# Side-chain swaps in a minibinder against RlmH

The target was the 23S rRNA (pseudouridine(1915)-N(3))-methyltransferase RlmH from Galactobacillus timonensis.

Target sequence: MIRIISCGRLKEKWMREGIAEYMKRIMPYEKIEMVEVDDEPAPQTNSDAENQQVKKIEGERLLRQIKPQEYVILLDLAGKEMDSIAFSGMLSDLHAHGCSRIDFVIGGSLGVSPDLIHRADYRWKLSVNTFPHTLCRILVLEQIYRAHRILAHEPYHK

Starting binder: SKLRERMIKDILEDPEFAASVLRRFKKKVREKGDLSKEDEEYLRHIDLALELVEEWKEKDLEYVQ

All structures and binding effects described here were computed rather than measured, so however reasonable they look, they remain predictions.

## L to M at position 3, F to M at 25, L to A at 52

This variant was predicted to bind worse than the starting design. Binder F25 had lain against target W14, M15, G18, L135 and I138, whereas methionine reached only W14. Alanine at 52 gave up target F131 and L139. Thinner hydrophobic packing on both binder helices was the likely cost.

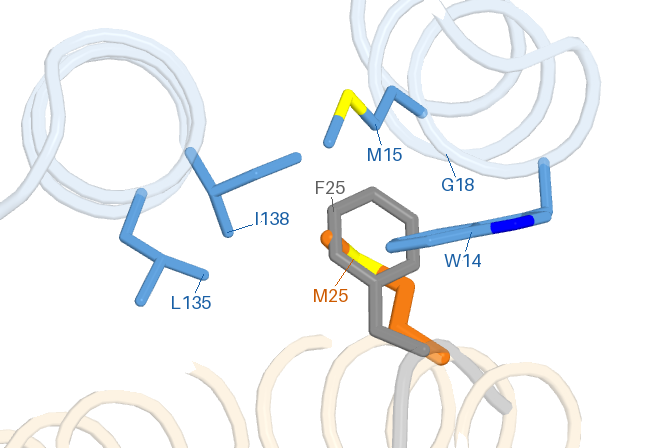
F to M at position 25 (old side chain gray, new orange), with target W14, M15, L135 and I138 in blue. Throughout, dashed lines are the polar contacts of just the one model drawn; only those that persist from model to model count as bonds in the text.

## R to F at position 24, F to Y at 25, A to Y at 49

Predicted binding was greatly reduced. Binder F24 traded a salt bridge to target E21 for packing against W14 and E17. Both tyrosines found backbone hydrogen bonds, yet binder L22, Y42 and L52 lost contacts, suggesting that the added bulk disturbed the fit.

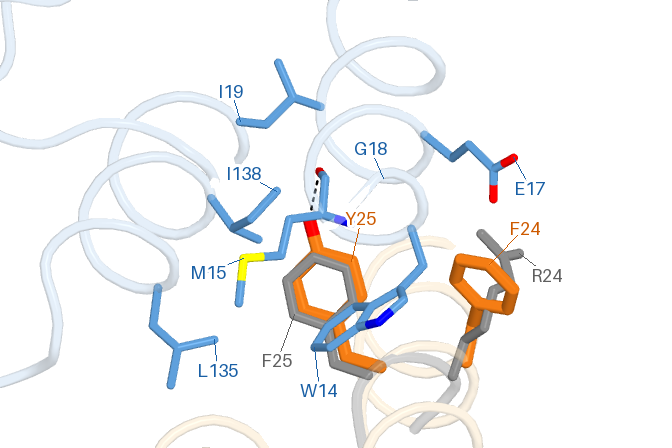
F to Y at position 25 and R to F at 24, near target W14, M15 and E17.

## L to E at position 3, E to K at 41, H to Q at 45

These swaps were predicted to be neutral and were not kept. Binder position 41 made no lasting contact with either charge, and E3 picked up target P155. Glutamine at 45 retained target P132 while releasing F131, so the histidine ring appeared dispensable.

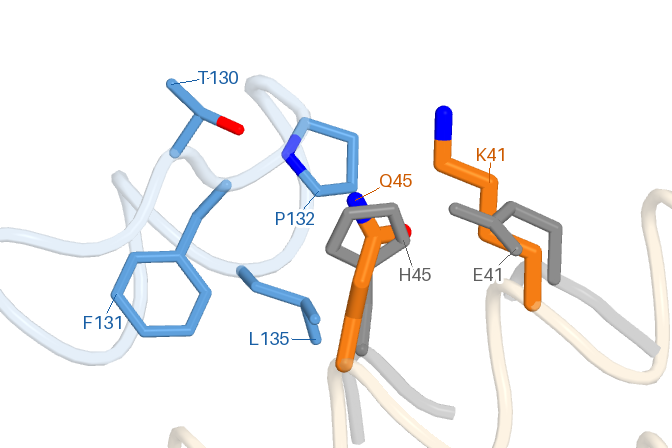
H to Q at position 45 and E to K at 41, with target F131 and P132.

## A to W at position 18, F to L at 25, A to L at 49

The variant came out far behind in the prediction. The binder shifted, its W18 meeting target R146 instead of E142, and its L25 touching only target G18. Enlarging two interface alanines may have pushed the helices out of place.

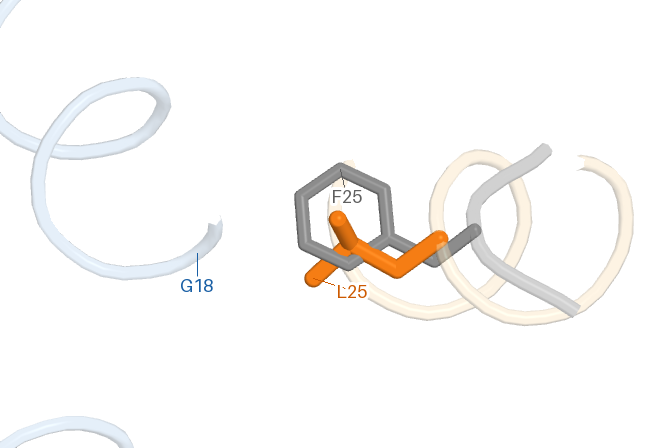
F to L at position 25 beside target G18, with the old binder overlaid on the new pose.

## F to R at position 17, A to S at 18, Y to D at 42

This set was predicted to be strongly deleterious, and the binder could not be placed reliably. Its F17 had covered target E21, Y22 and R25, and its Y42 target W14, M15, P132 and L135. Charged side chains were presumably poor substitutes for those broad rings.

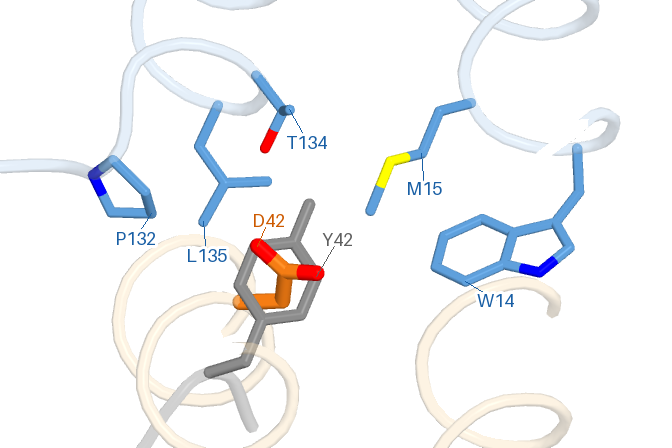
Y to D at position 42, overlaid on the earlier pose near target P132, T134 and L135.

## F to V at position 17, Y to I at 42, Y to F at 63

Predicted binding was reduced. Binder V17 kept the same partners, and F63 lost only a hydrogen bond to target D83. Isoleucine at 42 was the likeliest culprit, since it gave up all the tyrosine's packing and its hydrogen bond to target T134.

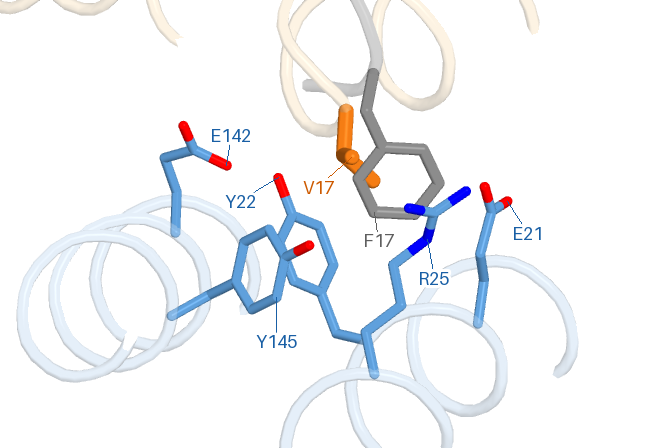
F to V at position 17, against target E21, Y22 and R25.

## I to A at position 11, L to V at 48, Y to F at 63

Predicted binding was essentially unchanged, so the starting design remained the current lead. Binder V48 still reached target N129 and F131, and A11 settled against target R149 and H153. Binder F63 held target I85 but lost D83, apparently an affordable loss.

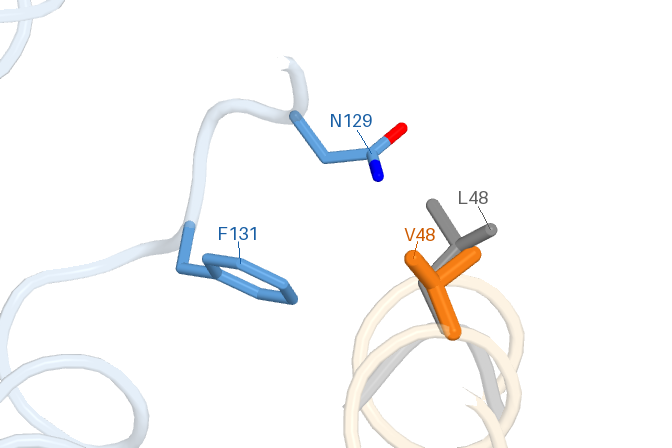
L to V at position 48, beside target N129 and F131.

## L to I at position 3, I to A at 11, D to L at 60

This variant came out ahead in the prediction and became the current lead. Binder D60 had made a hydrogen bond to target S84 and a salt bridge to R146. Leucine instead packed against target I85, R146 and I150, and a nonpolar side chain plausibly suited those two isoleucines better. Binder A11 gained a backbone hydrogen bond to target R146, while I3 made no persistent contact. No swap was tested alone, so the credit could not be divided.

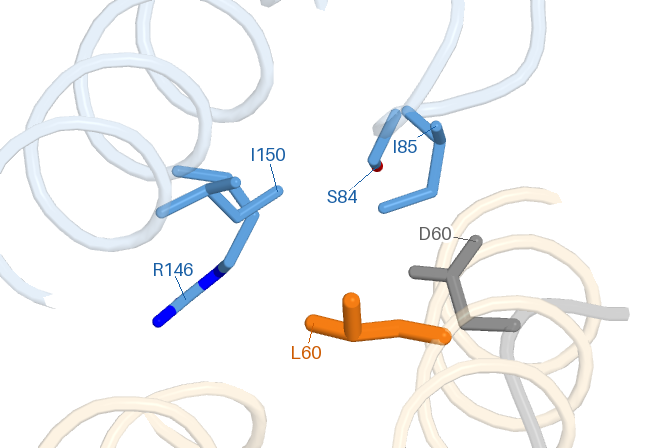
D to L at position 60, among target S84, I85, R146 and I150.

## R to Y at position 24, L to A at 48, L to F at 52

Against the new lead, this variant was predicted to bind worse. Binder Y24 reached target W14 and E17 but forfeited the E21 salt bridge. Binder A48 lost target N129, and F52 exchanged target F131 for S127. The new ring contacts apparently did not repay those losses.

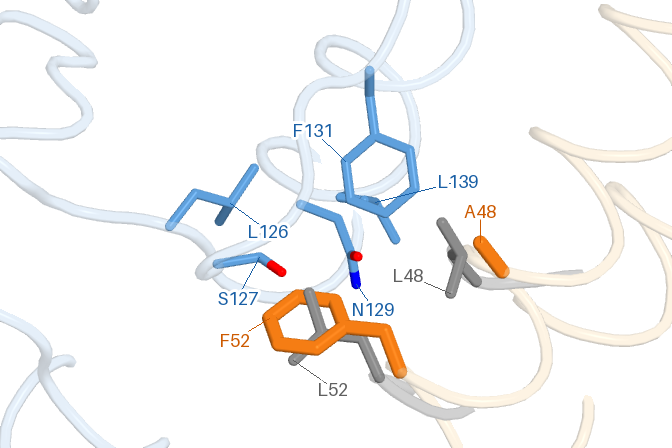
L to F at position 52 and L to A at 48, near target L126, F131 and L139.

## R to Q at position 6, R to I at 24, L to N at 52

These swaps were predicted to be deleterious. Binder N52 hydrogen-bonded to target S127 but abandoned the hydrophobic patch of L126, F131 and L139, probably a poor trade. The bridge to target E21 also went, while binder position 6 had no stable partner either way.

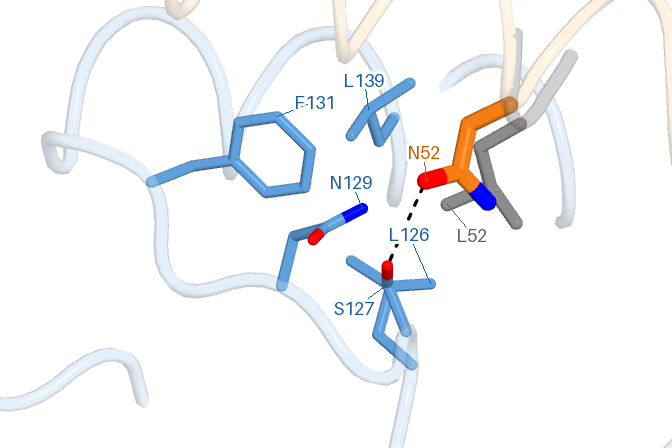
L to N at position 52, with target L126, S127, F131 and L139.

## H to K at position 45, I to A at 46, W to R at 56

Predicted binding was improved, and all three swaps passed into the current lead. Binder W56 had rested against target L126, L139, E142 and Q143. Arginine kept Q143, formed a salt bridge with E142 and hydrogen-bonded to the L139 backbone, arguably a better match for this partly polar site. Binder K45 added a hydrogen bond to target T130, and A46 still touched target L135. Elsewhere, binder D14 gained salt bridges to target R146 and R149. Any of these could have contributed.

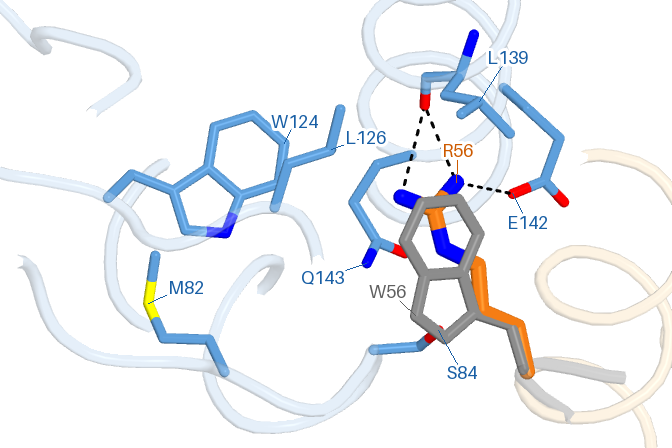
W to R at position 56, near target L126, L139, E142 and Q143.

## R to E at position 6, V to I at 21, Y to F at 42

The variant fell far behind the current lead in the prediction and gave no dependable complex. Binder V21 had fitted against target G18 and I138, where isoleucine may have been too large. Binder F42 lacked the hydroxyl for hydrogen bonding to target T134.

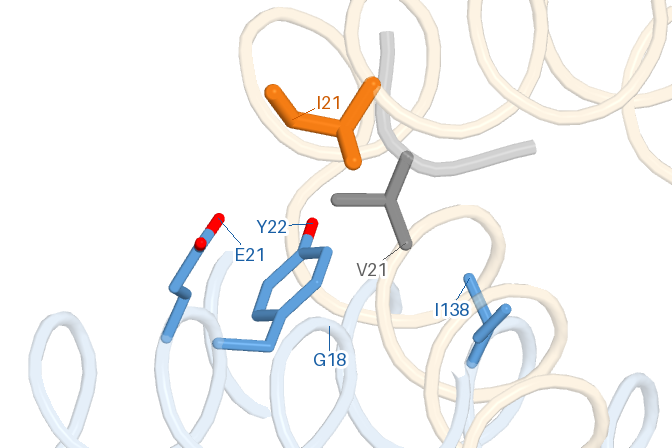
V to I at position 21, overlaid on the earlier pose near target G18 and I138.

## R to E at position 6, K to R at 32, Y to F at 42

Predicted binding was again sharply reduced, with no reliable placement, so suspicion fell on the two repeated swaps. Binder R6 and K32 had only grazed the target, making the hydrogen bond from Y42 to target T134 the simpler explanation, though charge reversal at 6 could not be excluded.

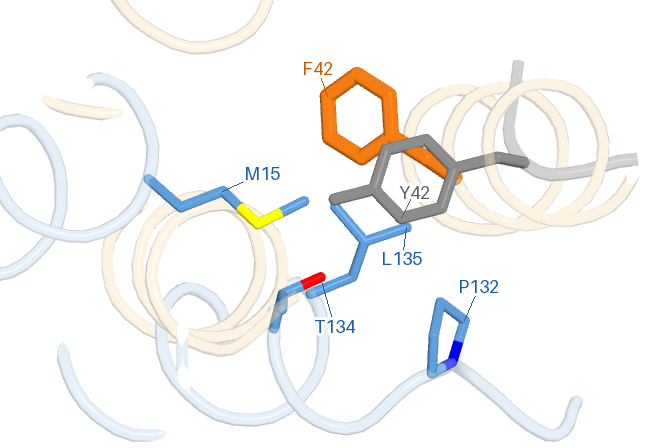
Y to F at position 42, overlaid on the earlier pose beside target P132, T134 and L135.

## P to D at position 15, R to H at 24, K to I at 28

This combination was predicted to bind much worse. Binder P15 had touched target R146, R24 had paired with target E21, and K28 had lain along target W14. The new complex was too uncertain to show which change mattered.

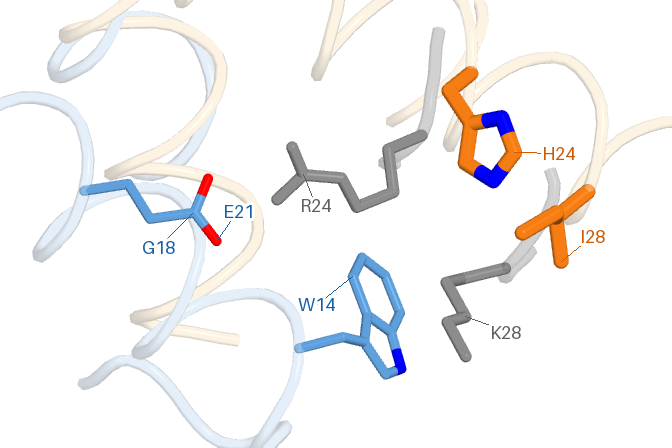
R to H at position 24 and K to I at 28, overlaid on the earlier pose near target W14 and E21.

## D to N at position 14, K to E at 45, L to H at 52

The prediction put this variant far behind, without a trustworthy pose. Neutral asparagine could not replace binder D14's salt bridges to target R146 and R149. Glutamate could not donate lysine's hydrogen bonds to target T130, and histidine probably suited target L139 less well than leucine.

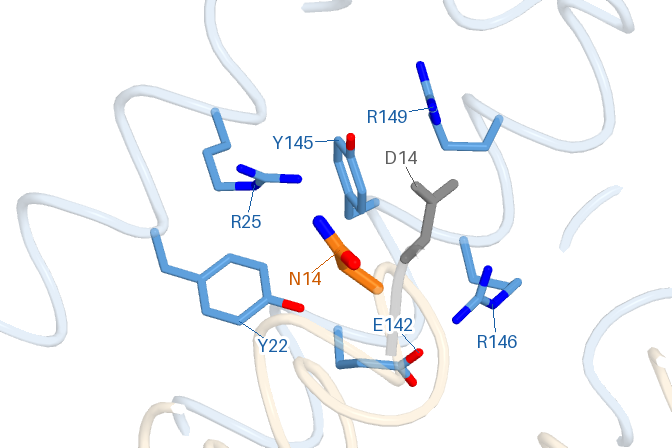
D to N at position 14, overlaid on the earlier pose among target Y145, R146 and R149.

## M to A at position 7, R to E at 24, F to Y at 25

Here predicted binding was reduced. Binder Y25 preserved the ring's packing and added a hydrogen bond to the target M15 backbone. The cost more likely came from binder E24, which lost the pairing with target E21, or A7, which no longer reached target I150. Salt bridges from binder D10 and D14 to target R149 and R146, respectively, also disappeared.

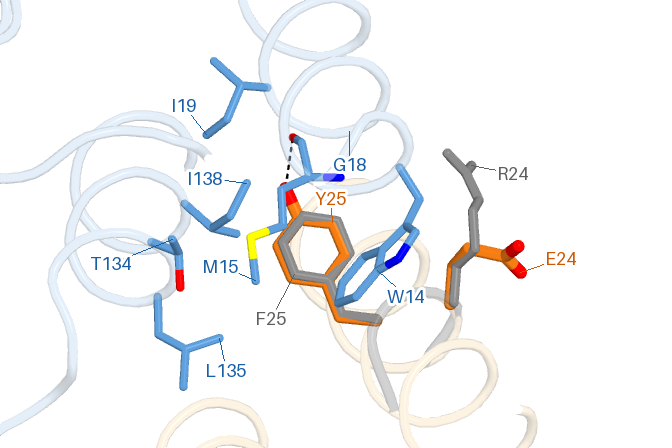
F to Y at position 25 and R to E at 24, with target W14, M15 and I138.

## F to L at position 17, A to S at 49, L to K at 60

Together these were predicted to be highly deleterious, leaving the binder's position unresolved. Serine and lysine brought polarity to sites that had faced target F131 and L139, and I85 and I150, respectively. Losing the ring against target Y22 may have compounded that mismatch.

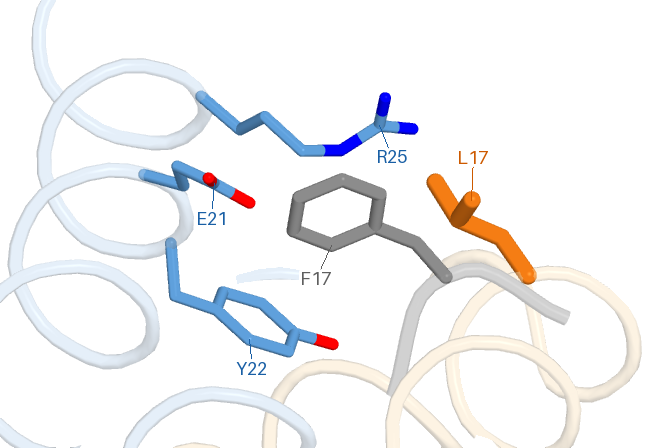
F to L at position 17, overlaid on the earlier pose beside target E21, Y22 and R25.

## R to Y at position 24, F to W at 25, A to Q at 49

Much worse binding was predicted. The binder adopted a different pose, with its Y24 on target I85 and its W25 against target I150, H153, E154 and P155. The original arrangement perhaps had no room for the larger side chains at 25 and 49.

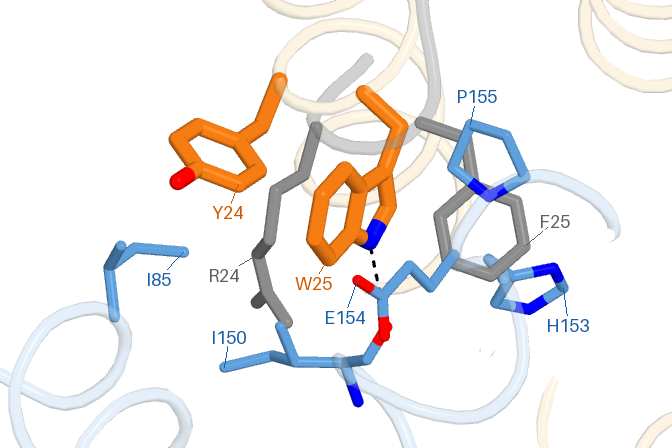
F to W at position 25 and R to Y at 24 near target I85, I150 and H153, with the old binder overlaid on the new pose.

## F to H at position 17, K to E at 45, Y to H at 63

This variant came out far behind in the prediction, and no credible complex emerged. The smaller, more polar histidines probably packed less well against target Y22 and I85, and glutamate again removed the side-chain donor to target T130.

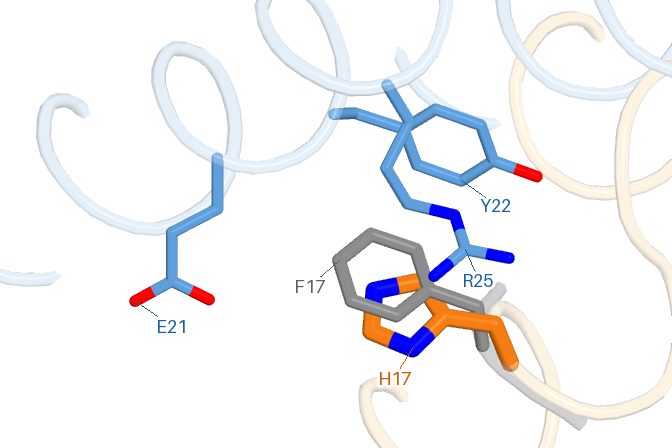
F to H at position 17, overlaid on the earlier pose against target E21, Y22 and R25.

## The resulting design and the target's preferences

The best design combined L to I at position 3, I to A at 11, H to K at 45, I to A at 46, W to R at 56 and D to L at 60. It was predicted to bind far better than the start, with a confidently modelled interface.

Final binder: SKIRERMIKDALEDPEFAASVLRRFKKKVREKGDLSKEDEEYLRKADLALELVEERKEKLLEYVQ

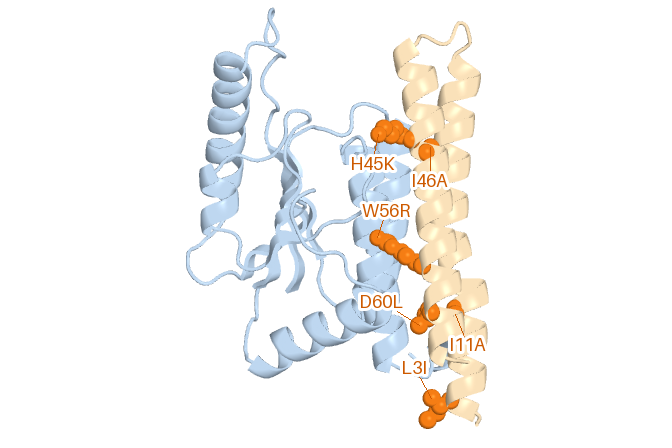
The final complex, with the target pale blue, the binder pale orange and the changed side chains as orange spheres.

With the caveat that swaps always came in groups, the predictions favored a hydrophobic core built on three binder rings: F17 against target Y22, F25 against target W14, M15 and I138, and Y42 hydrogen-bonded to target T134. They also favored leucines at binder positions 52 and 60, the first facing target L139 and the second I85 and I150.

Around that core, the preferred side chains were charged: binder D10 and D14 opposite the target's R146 and R149 patch, R24 opposite target E21, R56 opposite target E142, and K45 donating hydrogen bonds to target T130. The changes to avoid, as predicted, were enlarging the small binder residues at 18, 21 and 49, replacing the core rings, making position 52 polar, and giving up the salt bridges at 14 or 24.